# Side-chain substitutions in a minibinder against a SUKH-4 family immunity protein

The target was the SUKH-4 family immunity protein from Peterkaempfera bronchialis.

Target sequence: MLFDIDPASSTGDLLRADEQKIADLVHHQETARFLWETGIPHCSGLFLMTSAVAAANPGAPGGAIEPEDEVELDAWEDRDLLKIGYISVRDAGVYIDRDTGVVYVSPGAEELYEPVNADVSAFAYTLLLIAREIPGDDPDQEDLSRAEESVRNEVGTRDSIAFAQPDGLWSEYFDSFLY

Starting binder: SEEEEARELRRFLRLRIYREQYFVLRRIEGNGEALEAANAFFRGQREALERMTLEELREAYRRAVQ

A model of the two together, with the target as the first chain:
């Protein structure tokens, strides 16, 4: 079940999908509605939404919408996946299951889809918490450890996929601070 | 094995690029031209990493830990 991510303390960096575009592309009604009504945090460039699904988003920072006008649909292991954006630091496309709302990433190889979050609300919440919990420039290891613990607790109790694998997207994101 | 070593070195170097990229993006937040340029630069670094031979990976690792 999707949940309200409560962006009240967040910035205006939520990237919304276009209602007409997404309603035709996503069969899972709660997911489609979340994408056009709530949106997904840009998170200082960590997430970019493709122009194929994005609304105008007039308040968005420059570069937040990746100019990719062609809708990308992919069939994988009985799933029907729609590309909605990128995770910039992973160079990975972000995909959703059009029927269930489960979120995947892929570095571009067709057979390498990795589940990331149980739904778009958990995906958006993870980005929101990263944007909110990691302090400015040059955070120290205590700051980063506190942020990791907070994100793992808040997301992990709501989404059993997010940190299930030590080499998963979010686990590697936080591991990168140790290198 | 040499395959295992290359995989581990690529992972190490990739994670270094992730960290560097994210903090660069944080510093230039709000500047769309700088954001696009930074993302293109780091994508180029990751693409180059994927094409490196084991010997090149070893050299890149040595430079990274200096």
């Amino acid at each position: 079940m999707l949940f309200d991510i409560d962006p009240a303390s967040s910035t205006g960096d939520l990237l919304r999908a276009d209602e007409q575009k997404i309603a035709d592309l996503v069969h899972h009604q709660e997911t489609a509605r979340f994408l056009w009504e709530t949106g997904i945090p840009h998170c200082s460039g960590l997430f970019l939404m493709t122009s194929a699904v994005a609304a105008a988003n007039p308040g968005a920072p420059g570069g937040a919408i990746e100019p990719e006008d062609e809708v990308e649909l992919d069939a994988w292991e009985d799933r029907d996946l729609l590309k909605i954006g990128y995770i910039s630091v992973r160079d990975a496309g972000v995909y959703i299951d059009r029927d269930t709302g489960v979120v995947y990433v892929s570095p571009g190889a067709e057979e390498l889809y990795e589940p990331v979050n149980a739904d778009v609300s958990a995906f958006a919440y993870t980005l929101l918490l990263i944007a909110r919990e990691i302090p400015g420039d040059d955070p120290d290891q205590e700051d980063l450890s506190r942020a990791e613990e907070s994100v793992r607790n808040e997301v992990g109790t709501r989404d059993s996929i997010a940190f299930a694998q030590p080499d998963g997207l979010w686990s590697e994101y936080f591991d990168s601070f140790l290198y | 094995s040499e395959e295992e070593e290359a995989r581990e070195l690529r992972r190490f170097l990739r994670l270094r690029i992730y960290r560097e990229q994210y903090f660069v993006l944080r510093r230039i937040e709000g500047n769309g031209e700088a954001l696009e340029a930074a993302n293109a630069f780091f994508r180029g670094q990751r693409e180059a990493l994927e094409r490196m031979t084991l010997e090149e990976l070893r050299e890149a690792y040595r430079r990274a830990v200096q």

All structures and binding changes described here were predicted by computation, and none was measured.

## Helix 1 and the neighboring face of helix 2

Round 1 tested p.Phe12Tyr in binder helix 1 and left predicted binding about the same. Either ring rested against target Tyr179, and the added hydroxyl found no partner. The working design kept Phe12.

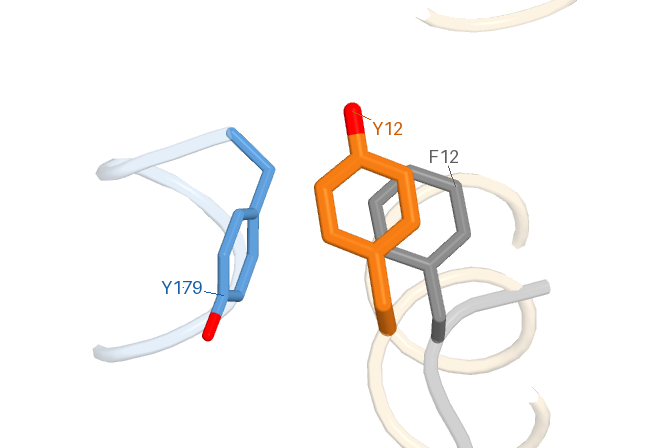
The p.Phe12Tyr site, with the old side chain in gray, the new one in orange and target Tyr179 in blue. Dashes in these pictures mark polar contacts in a single prediction; the text goes by what most predictions agree on, which may be fewer bonds.

In round 2, p.Gln21Met/p.Asn39Ser was predicted to improve binding, and both substitutions were carried forward. On helix 1, Gln21 had touched target Val89, whereas the less polar methionine covered Ser88 as well. On helix 2, Asn39 had only grazed the target, but serine met its Val89 and hydrogen-bonded to that residue's backbone. A closer fit around this hydrophobic spot may have helped, though neither substitution could be credited alone.

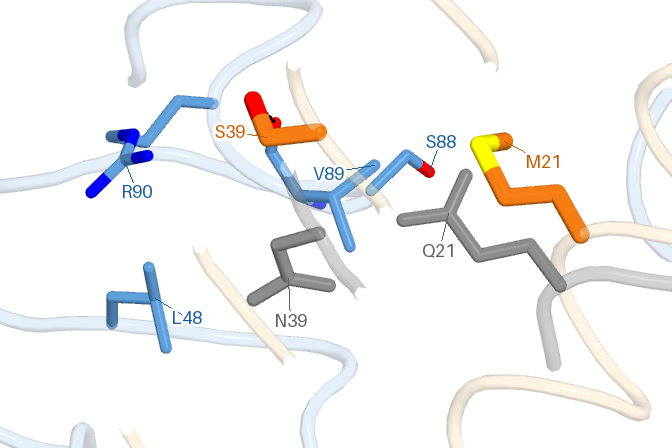
The p.Gln21Met/p.Asn39Ser pair beside target Leu48, Ser88, Val89 and Arg90.

With p.Leu15Phe in helix 1, round 3 came out behind in the prediction and was dropped. Like leucine, the ring lay against target Glu172, Ser176 and Tyr179, but salt bridges from binder Arg11 to target Asp175 and from binder Arg14 to target Glu172 disappeared. The rigid ring may have disturbed its neighbors without reaching anything new.

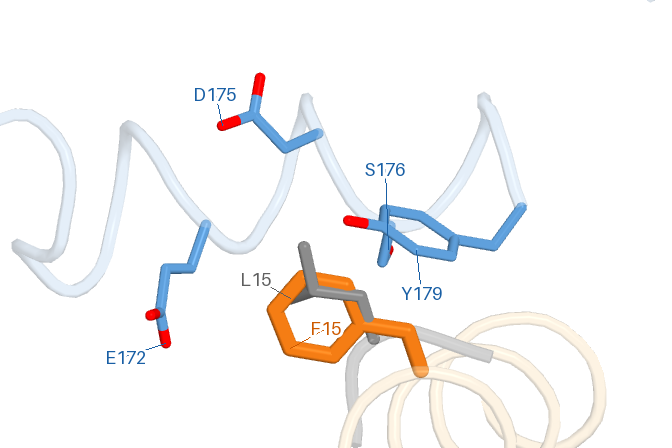
The p.Leu15Phe site among target Glu172, Asp175, Ser176 and Tyr179.

## The binder loop and the flanking helices

Round 4 introduced p.Glu29Tyr/p.Arg46Lys, which was predicted to weaken binding sharply and was discarded. In the working design, loop residue Glu29 hydrogen-bonded to target Ser44, and Arg46 on helix 2 formed a salt bridge with target Asp91. Lysine keeps the charge but lacks arginine's broad hydrogen-bonding group. The variant could not be placed reliably, so the cause remained open.

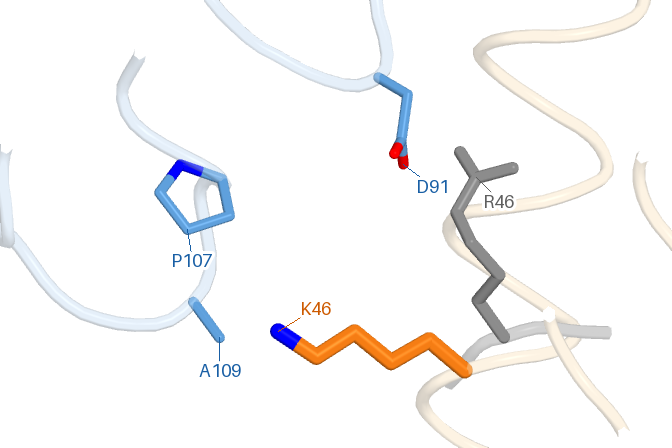
The p.Arg46Lys site near target Asp91, Pro107 and Ala109, with the variant overlaid on the earlier design's pose.

The helix 1 pair p.Tyr18Phe/p.Arg26Lys, in round 5, was far less likely to bind, by the model, and was not kept. Tyr18 had made only glancing contact, while Arg26 had hydrogen-bonded to the backbone of target Ile134 and Gly136. Lysine may have failed to span those sites, but no trustworthy complex emerged to check this.

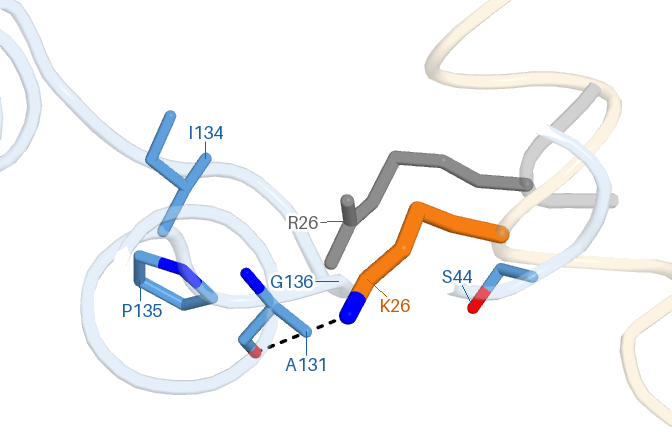
The p.Arg26Lys site beside target Ile134, Pro135 and Gly136.

Round 6, p.Leu15Val/p.Glu36Asp, was expected to reduce affinity greatly and was set aside. Glu36 on helix 2 had merely brushed target Arg90, whereas Leu15 had nestled against target Glu172, Ser176 and Tyr179. Valine is shorter and less suited to helices, a plausible cost, although the variant's binding mode was unresolved.

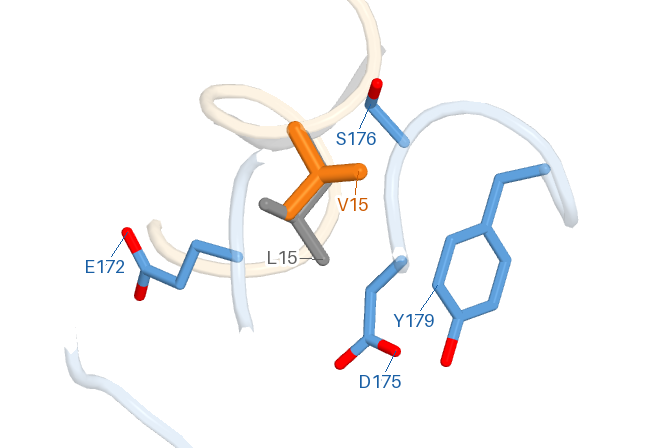
The p.Leu15Val site facing target Glu172, Asp175, Ser176 and Tyr179.

The reversion p.Met21Gln in round 7 came out far behind in the prediction, so Met21 stayed. No dependable arrangement was found for the variant. In this background, with binder Ser39 present, methionine's contact with target Ser88 and Val89 appeared to matter.

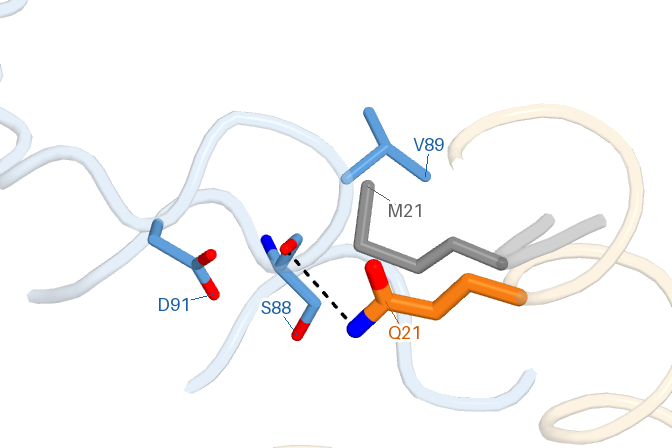
The p.Met21Gln site near target Ser88, Val89 and Asp91.

In round 8, p.Leu15Val/p.Glu29Asp was predicted to impair binding severely and was rejected. Aspartate retained a negative charge at a position near target Asp13 while shortening the side chain that had reached target Ser44. The new contacts were too uncertain to read, and the valine could equally have been responsible.

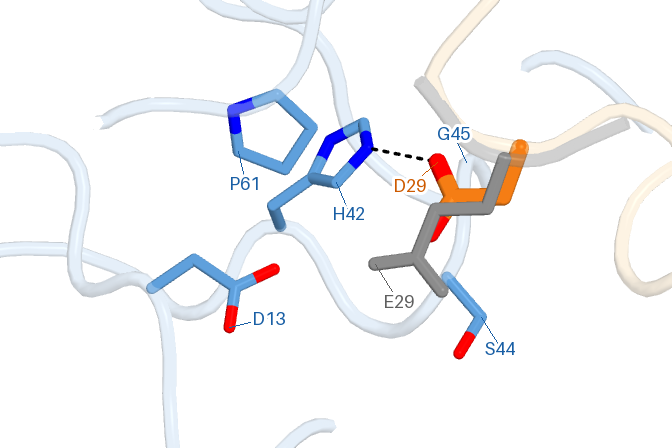
The p.Glu29Asp site with target Asp13, His42 and Ser44.

## Around target Glu172, Tyr179 and Asp91

Round 9 combined p.Leu15Tyr/p.Glu36Arg, fell far behind in the prediction and was not adopted. Tyrosine kept leucine's partners, reached target Asp175 and hydrogen-bonded to target Glu172, while position 36 stayed at the margin. However, binder Arg11 lost its bridge to target Asp175, and binder Arg19 lost contact with target Ser176. These mixed changes did not explain so large a setback.

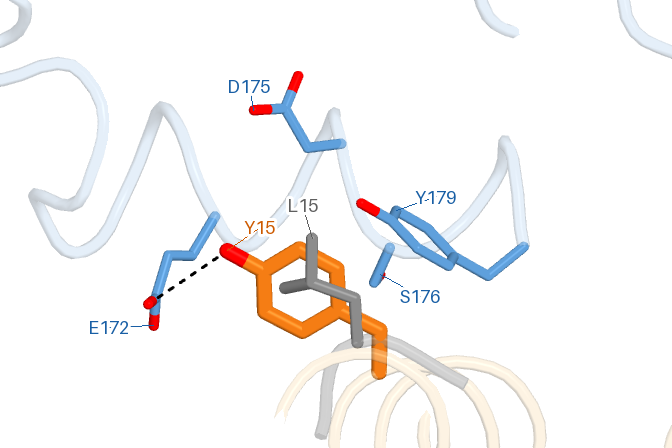
The p.Leu15Tyr site against target Glu172, Asp175, Ser176 and Tyr179.

Predicted binding weakened with p.Arg11Lys/p.Leu15Asn in round 10, leaving the working design unchanged. Arg11 on helix 1 had formed salt bridges with target Glu172 and Asp175 and a hydrogen bond with Tyr179; lysine only skimmed that tyrosine. Asn15 lost leucine's contact with target Glu172. Both substitutions plausibly loosened the hold on this acidic patch.

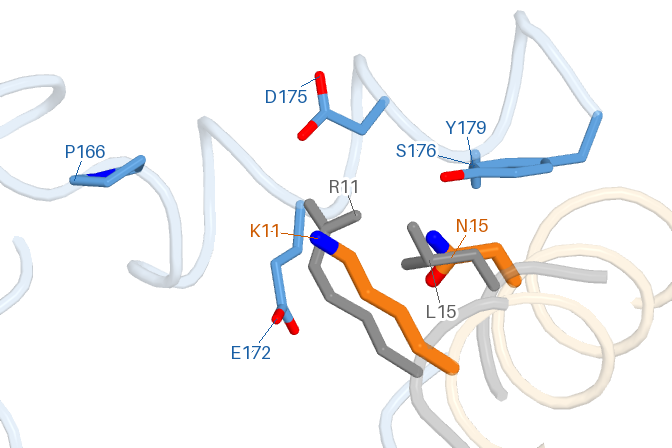
The p.Arg11Lys/p.Leu15Asn pair with target Glu172, Asp175, Ser176 and Tyr179.

Round 11 brought p.Glu36Gln/p.Arg46Ser, which the model made much less likely to bind, and neither was retained. A short, neutral serine could not reproduce the salt bridge from Arg46 to target Asp91. That loss was a reasonable suspect, but the variant had no reliable placement and Arg46 was never changed alone.

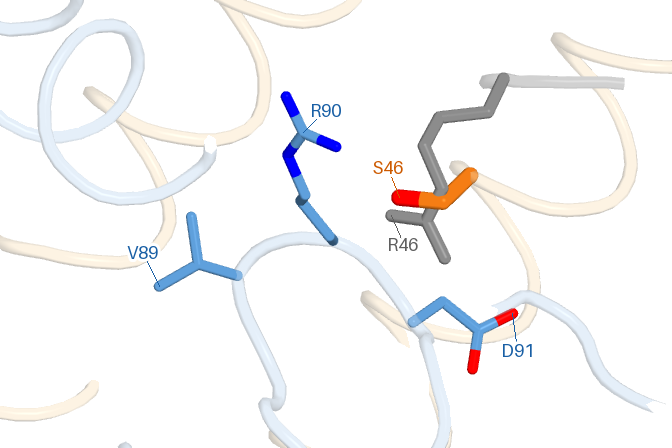
The p.Arg46Ser site beside target Val89, Arg90 and Asp91.

In round 12, p.Leu15Met was expected to enhance affinity and entered the working design. Methionine kept the contacts with target Glu172, Ser176 and Tyr179 and added Asp175, while binder Arg19 gained a hydrogen bond to the backbone of target Tyr179. The salt bridges lost with Phe15 were lost here too, so they could not alone explain round 3. Since Tyr15 had also reached target Asp175, methionine's advantage probably lay in a flexible fit as well as reach.

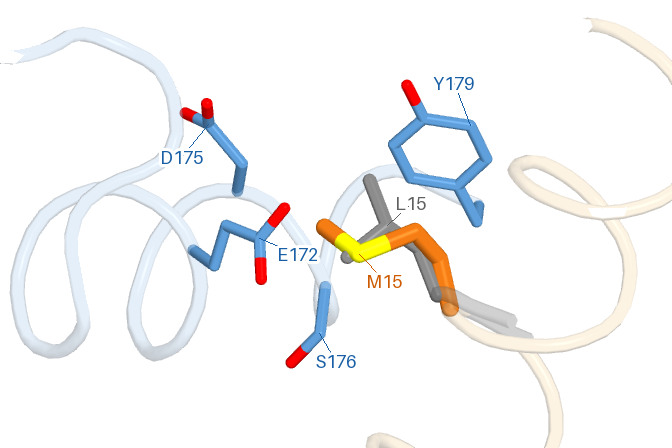
The p.Leu15Met site among target Glu172, Asp175, Ser176 and Tyr179.

## Target Val89, the Ile134 loop and the Glu172 helix

The double reversion p.Met21Gln/p.Ser39Asn in round 13 came out about level in the prediction, and Met21 and Ser39 stayed. Gln21 held target Val89 but not Ser88, and Ser39 had by then no stable contact to lose. New contacts from binder Arg26, Leu35 and Glu36 may have compensated. Set against round 7, this suggested that the value of Met21 depended on the surrounding sequence.

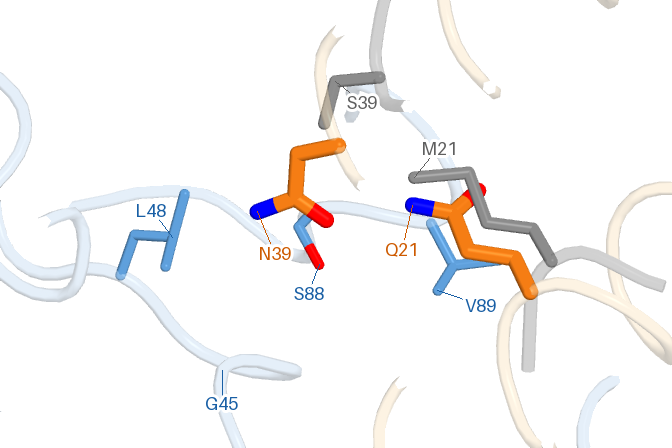
The p.Met21Gln/p.Ser39Asn pair near target Gly45, Leu48, Ser88 and Val89.

Round 14, p.Arg26Leu/p.Glu29Ser, was predicted to strengthen binding, and both were kept. Leucine traded arginine's backbone hydrogen bonds for nonpolar contact across target Ile134, Gly136 and Pro139, so those bonds appeared replaceable. Serine gave up the hydrogen bond to target Ser44 but removed a negative charge near target Asp13. Better packing, less repulsion or both could have accounted for the gain.

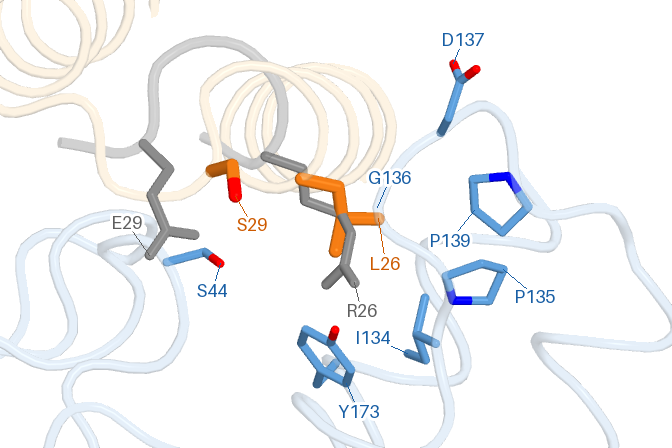
The p.Arg26Leu/p.Glu29Ser pair with target Ser44, Ile134, Gly136 and Pro139.

In round 15, p.Met15Leu/p.Ser29Glu was expected to reduce affinity steeply, so Met15 and Ser29 remained. Leucine no longer reached target Asp175, and glutamate touched target Ser44 without its former hydrogen bond. Binder Arg11 and Arg14 regained polar contacts, apparently too little to compensate. The result agreed with rounds 12 and 14 but did not separate the two positions.

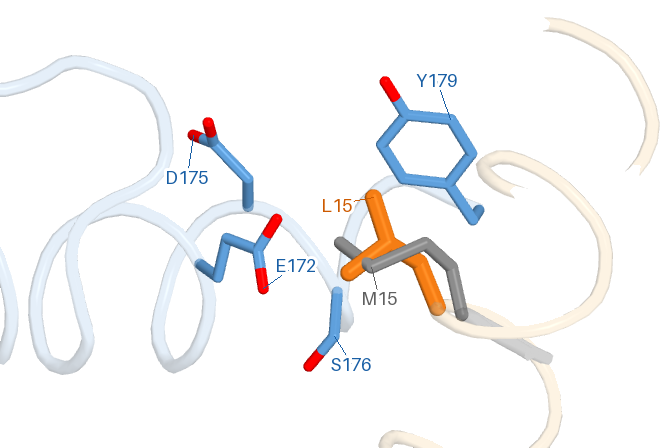
The p.Met15Leu site facing target Glu172, Asp175, Ser176 and Tyr179.

## The whole interface

The best design came from round 14 and carried p.Leu15Met/p.Gln21Met/p.Arg26Leu/p.Glu29Ser/p.Asn39Ser. It was predicted to bind far better than the start, with a confidently modelled interface.

Final binder: SEEEEARELRRFLRMRIYREMYFVLLRISGNGEALEAASAFFRGQREALERMTLEELREAYRRAVQ

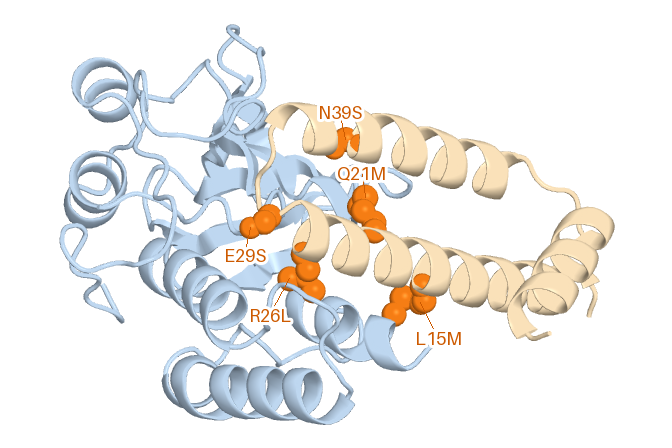
The final complex, with the target in pale blue, the binder in pale orange and side chains that differ from the start as orange spheres.

The predictions favored a largely nonpolar face on binder helix 1. Flexible Met15 lay along the target surface from Glu172 to Tyr179, Leu26 met the target's Ile134 loop, and Met21 covered target Val89, with a benefit that depended on context. Binder Tyr22, Phe23 and Leu25 filled out this face but were never varied.

Around that face, the favored design paired arginines with target acids: Arg11 with Glu172, Arg27 with Asp137, and Arg43 and Arg46 with Asp91. It also placed a small, neutral serine at binder position 29, where glutamate had sat close to target Asp13.

The predictions argued against aromatic, beta-branched or short polar side chains at binder position 15, an acid at 29, and replacing Arg11 or Arg46. Of these warnings, only the one against Phe15 rested on an isolated substitution.